User: The target is a DUF433 domain-containing protein from Bacteroidota.

Target sequence: MEAIFENKLTVGDGIYTVPDMAKILRLPYSKVNRWLNKYWDDRLGKEFQGQYSWRVESTRAVGFHTLVEFYVMVQFAEAGVKPNAVLRAHIELGKNFNTIYPFAKREIIENIKTDGKKIFFEYDGQSITLDGSKQLNLDFIKLFFKKLEFDDELLASKLWPVGKEKPIVCDPHHKFGQPTIVGTNIQTEVLYRLFKSNEPVDFIAGLYDLTEEEVQEAINFHNPIAA

Starting nanobody, numbered sequentially along the chain: QVQLQESGGGLVQAGGSLRLSCAASGSINFILFTDWDRQAPGKQRELVATINFADITKYADSVKGRFTISRDNAKNTVYLQMNSLKPEDTAVYYCNAKILGEDYDSRAYWGQGTQVTVSS

This is the structural model for those sequences.
């Protein structure tokens, strides 16, 4: 069985440039670029004999499941887990489950734990340390599910960049996964740029048949974070 | 600095054909994808068709088999070929695109729309 890379959009949906990923994940461009070049395309790409990205002129783009794996990497980084441990876990889980996107699979995500230094995988009532040390059990899984949805085939299907209670979703079936107002084909960026062109929120809402709350949330998503 | 201009709309009898064009001009590095949306009087905007730089397309169910989206990279233009037109296709048609500019940031752009009227 051969792994299929989402690097020509023949298997998966979604188009995310490095700037798109940085905006969606609220990360510096340089960090996203380094993770993509050195970790995904180089180290993981060599291991699985392929590439996670494709070139778009002077930048690179990825599909939805690579974006999801970057979201998972953010969660590990916030827990204090170093990149080398995450990449080793990715490789080991990818080989064991015959996938190049282990962090986009519900079965895998549900069973991952961490203590901030090591990653543990719980399988069949056992806890297995993916770096070979003793287990330490933490309930890490809730962080992954705060912003991820999975389909009936147990693959990540939607990312909610500001949480599932807000009306903003990255769904590959709409605008190639660009952030949209949920249930619509309306990009949040379009709403934001109308606002920045001095159109009032109530006018924008009327123009797109949205609520003012939905328009305001799109504006909030695209505004720089206040210091 | 980037502008999108729709053209090719007009009045046509049911069963007829039109070809819409969406031409992008200005400081364009690369067009990632382009959509055609439409809005009829009293109705919400709906997606009609989309195409990306790898020629992956999607169509609304209501237009499948009748409409074809295509692109001409040399002209930075996306076309919507509309065949077997019905009165229900009467709407303003808008193009929207995600474009990588000279500053290497990608942004959404949209046009002002072109009217398509299908008489019975």
């Amino acid at each position: 069985m051969e792994a299929i890379f989402e690097n020509k959009l023949t298997v998966g949906d979604g188009i995310y440039t490095v700037p798109d990923m940085a905006k969606i994940l609220r990360l510096p461009y340089s960090k996203v670029n380094r993770w993509l070049n050195k970790y995904w395309d180089d180290r993981l790409g060599k291991e699985f004999q392929g590439q996670y990205s494709w070139r778009v002129e002077s930048t690179r783009a990825v599909g939805f499941h690579t974006l999801v794996e970057f979201y998972v990497m953010v969660q590990f980084a916030e827990a204090g887990v170093k990149p080398n441990a995450v990449l080793r876990a990715h490789i080991e889980l990818g080989k064991n489950f015959n996938t190049i996107y282990p962090f986009a699979k519900r079965e895998i995500i549900e069973n991952i734990k961490t203590d901030g230094k090591k990653i543990f995988f719980e399988y069949d009532g056992q806890s297995i340390t993916l770096d070979g040390s003793k287990q330490l059990n933490l309930d890490f899984i809730k962080l992954f599910f705060k912003k991820l949805e999975f389909d009936d085939e147990l693959l990540a299907s939607k990312l909610w960049p500001v949480g599932k209670e807000k009306p903003i979703v990255c769904d590959p079936h709409h605008k190639f996964g660009q952030p949209t107002i949920v249930g619509t084909n309306i990009q949040t960026e379009v709403l934001y740029r109308l606002f920045k062109s001095n159109e009032p929120v109530d006018f924008i809402a009327g123009l797109y048949d949205l609520t003012e709350e939905e328009v305001q949330e799109a504006i909030n998503f695209h505004n720089p974070i206040a210091a | 600095q980037v502008q999108l201009q729709e053209s090719g709309g007009g009045l046509v009898q049911a069963g007829g054909s039109l070809r819409l064009s969406c031409a992008a001009s200005g400081s364009i590095n690369f067009i990632l994808f382009t959509d055609w949306d439409r809005q009829a009087p009293g109705k919400q905007r709906e997606l009609v068709a989309t195409i990306n730089f790898a020629d992956i397309t999607k169509y609304a169910d209501s237009v499948k088999g009748r409409f074809t989206i295509s692109r001409d990279n040399a002209k930075n233009t996306v076309y919507l070929q509309m065949n077997s037109l019905k009165p229900e296709d009467t709407a303003v048609y808008y193009c929207n695109a995600k474009i990588l500019g000279e500053d290497y940031d990608s942004r959404a752009y949209w046009g002002q729309g072109t009217q398509v009227t299908v008489s019975s």

Reply: All structures here are computed, and every statement about binding is a prediction drawn from a modelled interface, not a measurement.

User: What does Y104R do in the nanobody's CDR3?

Reply: Predicted affinity is higher. The tyrosine rests against the target's S58, whereas the arginine only grazes S58, P19 and Y29. Elsewhere, binder I56 picks up a contact with target V11. The arginine forms no salt bridge, so its own contacts do not readily explain the gain. Y104R becomes the current lead.

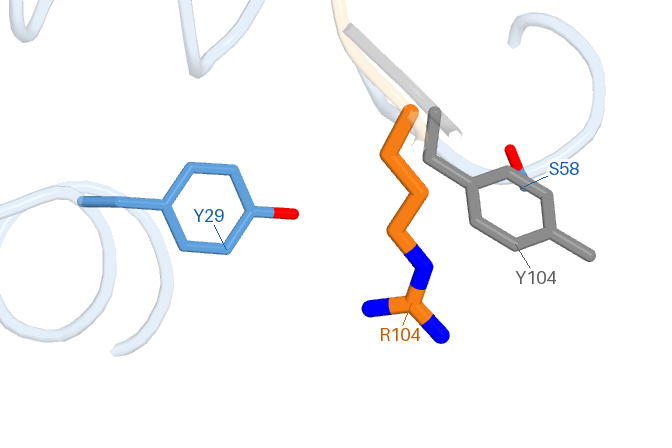
Y104R beside target Y29 and S58, with the old side chain in gray, the new one in orange and target residues in blue. The close-ups each come from a single predicted structure, whose polar contacts are dashed; the text follows the consensus of the predictions, so the two can differ.

User: What about D105N, next door?

Reply: That swap is predicted to weaken binding. D105 makes a salt bridge with K23 on a target helix. Asparagine has nearly the same shape but no charge, and it merely brushes target P19. Binder I56 also loses its contact with target V11. The negative charge seems to be what counts here, and D105 stays.

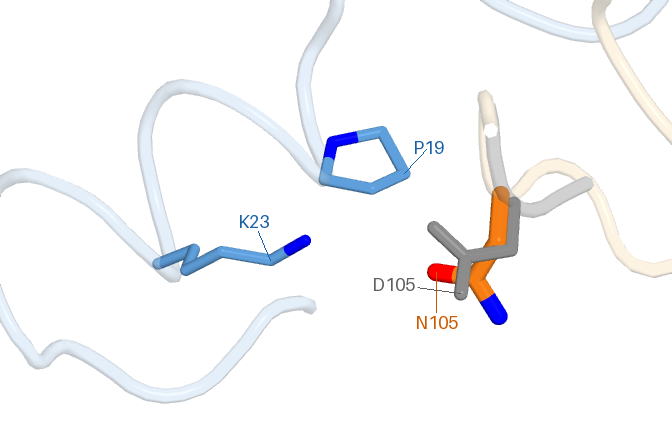
D105N with target P19 and K23.

User: How does Y109W fare, further along CDR3?

Reply: The modelled interface improves. Tyrosine hardly reaches the target's R193, while tryptophan lies against it. A broad, electron-rich ring system is a good partner for arginine, which probably accounts for the gain. The current lead is now Y104R/Y109W.

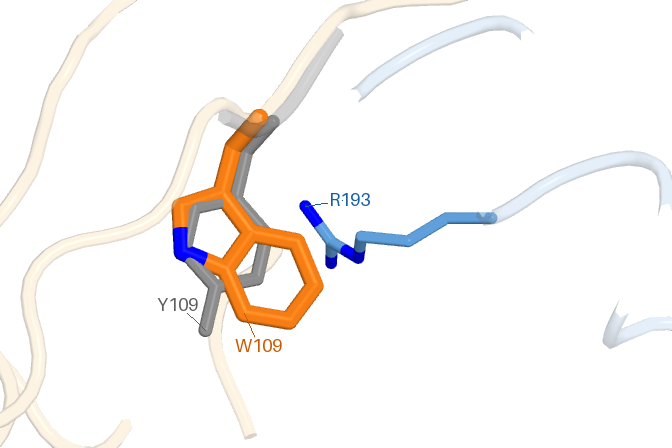
Y109W with target R193.

User: In CDR1, F33Y adds a hydroxyl to the ring. What happens?

Reply: Predicted affinity is much lower. F33 nestles against the target's loop residues K175, F176 and Q178. Tyrosine keeps the latter two contacts and forms hydrogen bonds to target Q187 and the K175 backbone, but it no longer packs against K175. Binder I56 gains target L9, while binder L100 loses target V56. The new hydrogen bonds may not repay the cost of fitting a polar group into this spot, so F33 is kept.

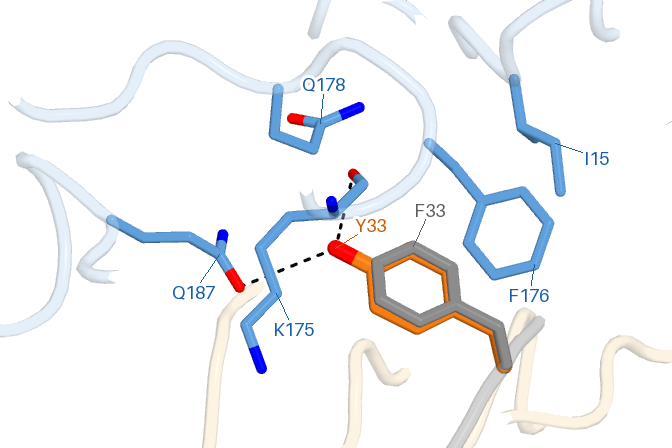
F33Y among target I15, K175, F176, Q178 and Q187.

User: And A108L, in CDR3?

Reply: The modelled interface deteriorates sharply. A108 sits against target E189, and its backbone forms hydrogen bonds to both E189 and R193. Leucine reaches target V190 as well but gives up the bond to R193.

The effects spread. Binder F30, F33 and Q44 gain contacts with target T59, Q187 and D209, respectively, while binder N29, L32 and F33 lose theirs with target E57, V56 and K175. The extra bulk appears to disturb how the nanobody sits, and alanine remains.

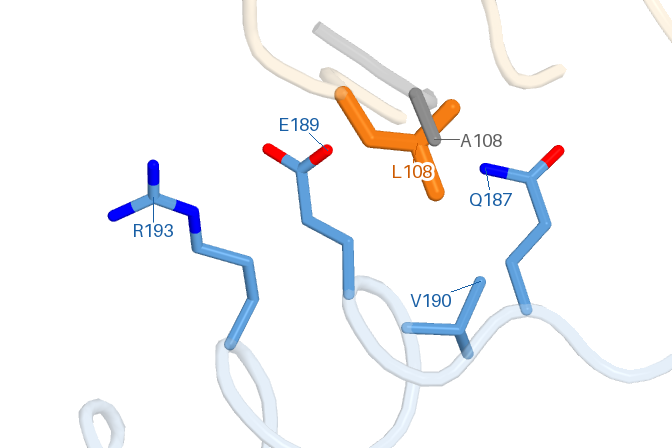
A108L with target Q187, E189, V190 and R193.

User: What comes of W109K in the next step?

Reply: It is predicted to weaken binding greatly. The tryptophan's contact with target R193 disappears, and lysine finds no lasting partner. The backbone hydrogen bond from binder A108 to R193 goes too, although binder I56 gains target L9. Replacing a ring with a positive charge beside an arginine plausibly trades attraction for repulsion. The current lead keeps W109.

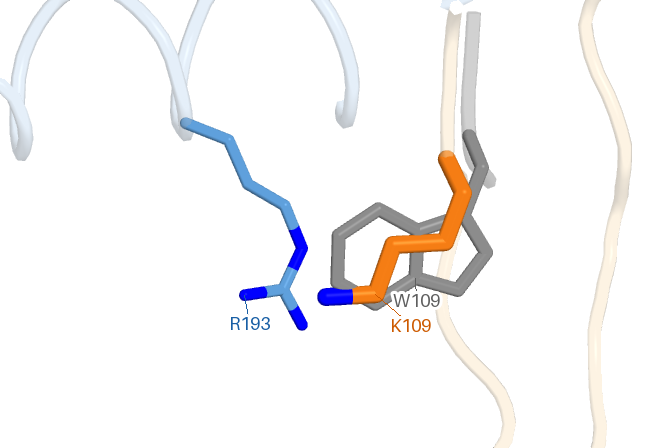
W109K with target R193.

User: How does F30W compare, in CDR1?

Reply: Predicted affinity is far lower. F30 lies against the target's V56 and E57, but with tryptophan the nanobody cannot be placed reliably on the target. The larger ring may not fit, though there are no trustworthy new contacts to confirm that. F30 stays.

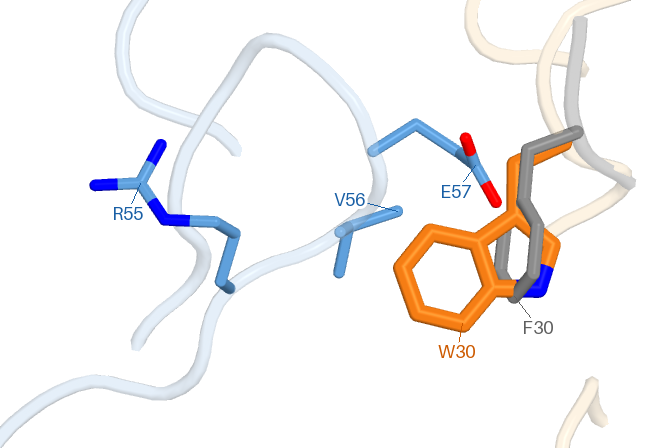
F30W laid onto the earlier design's pose, with target R55, V56 and E57.

User: What is the result of T50D, in CDR2?

Reply: This swap is predicted to strengthen binding. Threonine and aspartate both touch the target's F176, and the one change elsewhere is that binder K58 loses its contact with target V11. The added charge forms no salt bridge with the target, so the contacts leave the gain unexplained. The current lead becomes T50D/Y104R/Y109W.

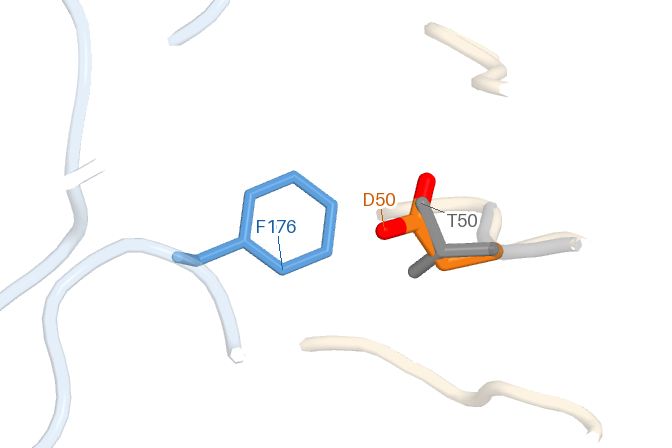
T50D with target F176.

User: What does F33L do?

Reply: The modelled interface deteriorates markedly. Of the phenylalanine's target partners, leucine holds on to F176 and lets go of K175 and Q178. Nearby in CDR1, N29 loses target E57 and L32 loses target T17. Being hydrophobic is apparently not enough, as the shorter, branched side chain covers less of the site than a flat ring does. The swap is dropped.

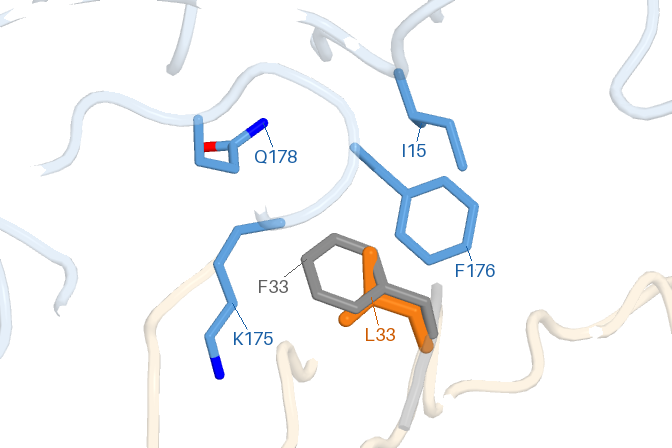
F33L among target I15, K175, F176 and Q178.

User: And F33P?

Reply: Predicted affinity falls a long way, and no dependable binding arrangement emerges. Proline removes the aromatic ring that meets target K175, F176 and Q178, and it also constrains the CDR1 backbone. Either could be responsible. The current lead is unchanged.

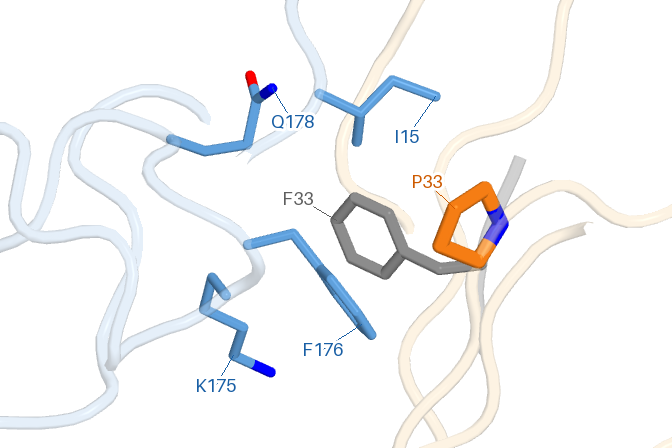
F33P laid onto the earlier design's pose, with target I15, K175, F176 and Q178.

User: What happens with L32H, one position earlier?

Reply: It is predicted to weaken binding severely. In the current lead, L32 leans on the target's T17. With histidine, the position of the whole nanobody is uncertain, so its new contacts cannot be read. A rigid, polar ring may be a poor substitute for leucine's hydrophobic side chain, and L32 is retained.

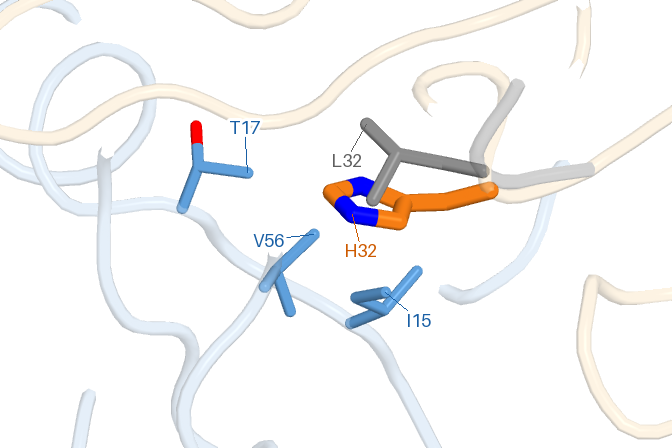
L32H laid onto the earlier design's pose, with target I15, T17 and V56.

User: How about L100Q, in CDR3?

Reply: Predicted affinity is considerably lower. L100 presses against target T59, whereas glutamine only skims S58 and T59. Binder N29, L32 and R104 also lose their contacts with target E57, T17 and S58, respectively. The leucine probably helps seat both CDR1 and CDR3 on this part of the target in a way that a flexible, polar side chain does not. It stays.

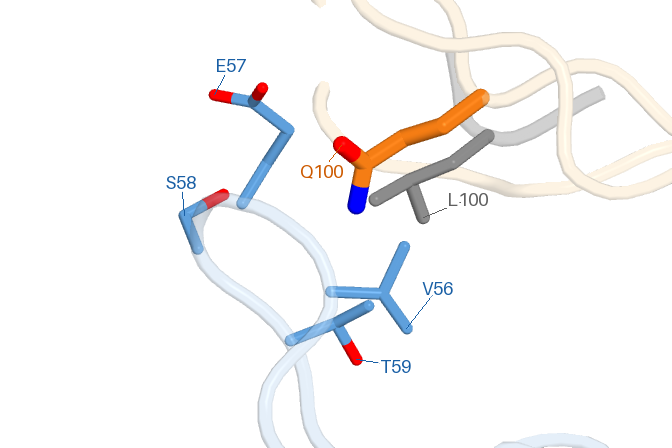
L100Q with target V56, E57, S58 and T59.

User: What is the effect of F33M?

Reply: The modelled interface deteriorates, though less steeply than with tyrosine, leucine or proline at this position. Methionine keeps target F176 and Q178 and adds I15, but it loses K175. The salt bridge between binder D105 and target K23 also disappears. A long, flexible, nonpolar chain seems able to fill part of the ring's role, but the current lead keeps phenylalanine.

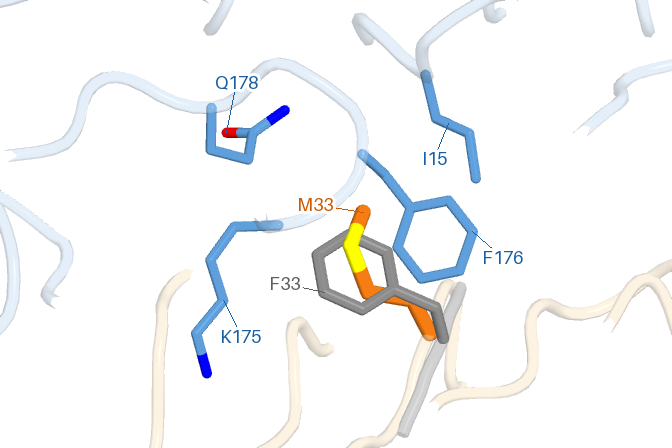
F33M among target I15, K175, F176 and Q178.

User: What does L32T do in CDR1?

Reply: Predicted affinity is much lower. Leucine's contact with target T17 is gone, threonine makes no consistent contact of its own, and the nanobody shifts on the target. Binder N29 and F30 both lose target E57, and framework R45 loses target Y208. Taken with the histidine result, this suggests that a hydrophobic side chain here helps hold the nanobody in place. The swap is not kept.

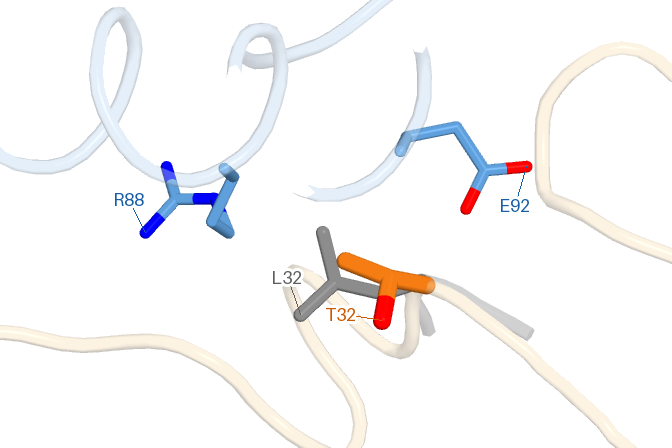
L32T with the old binder laid onto the new pose, showing target R88 and E92.

User: And A108Y, in CDR3?

Reply: It is predicted to weaken binding substantially. Tyrosine preserves alanine's backbone hydrogen bonds to target E189 and R193 and its contact with E189. It also reaches target Q178, Q187 and V190, forming a hydrogen bond to Q187. However, binder F33 loses target K175 and binder N29 loses target E57, just as with A108L. A large side chain here seems to make its own contacts at the expense of CDR1's, so A108 stays.

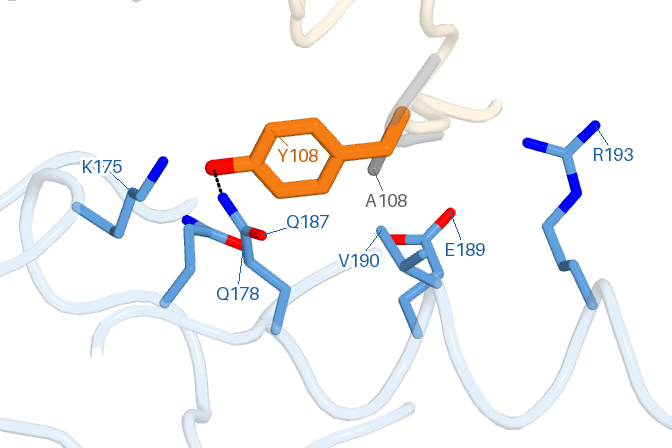
A108Y with target K175, Q178, Q187, E189, V190 and R193.

User: Which design is best overall?

Reply: It is T50D/Y104R/Y109W. Its predicted affinity is far higher than that of the starting nanobody, and its interface is modelled with confidence.

Final sequence: QVQLQESGGGLVQAGGSLRLSCAASGSINFILFTDWDRQAPGKQRELVADINFADITKYADSVKGRFTISRDNAKNTVYLQMNSLKPEDTAVYYCNAKILGEDRDSRAWWGQGTQVTVSS

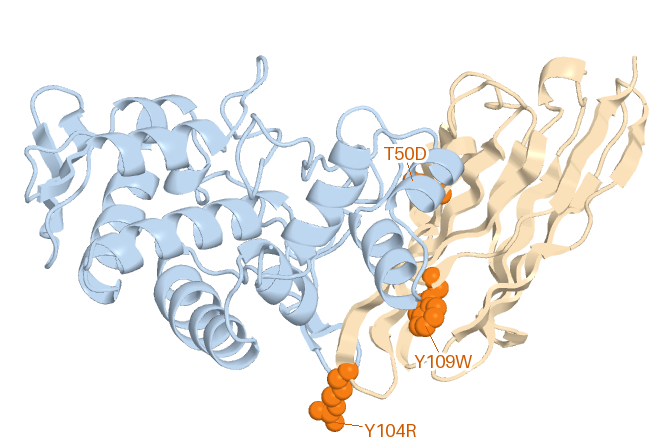
The final complex, with the target in pale blue, the binder in pale orange and the side chains that differ from the start as orange spheres.

User: So what does this target want from a binder?

Reply: The predictions favor close nonpolar contacts from CDR1 and CDR3. Phenylalanine at binder position 33 covers target K175, F176 and Q178 and outperforms every replacement tried. Binder F30 on target V56 and E57, L32 on T17 and L100 on T59 support the fit.

At the target helix carrying E189 and R193, they favor a small alanine at binder position 108, with its backbone bonded to both, and a tryptophan at 109 against R193. They also favor a negative charge at binder position 105, facing target K23. Binder R104 and D50 help, for reasons the contacts leave unclear.

Other contacts persist from start to finish but are untested by swaps. Binder D35 and D37 pair with target K175, binder K98 pairs with target D20 and E189, and framework W110 rests on target V190, R193 and L194.

The predictions disfavor polar replacements at binder positions 32 and 100, tryptophan at 30, bulk at 108, lysine at 109 and loss of the charge at 105. As F33Y and A108Y show, new hydrogen bonds need not improve a design when established packing is lost along the way.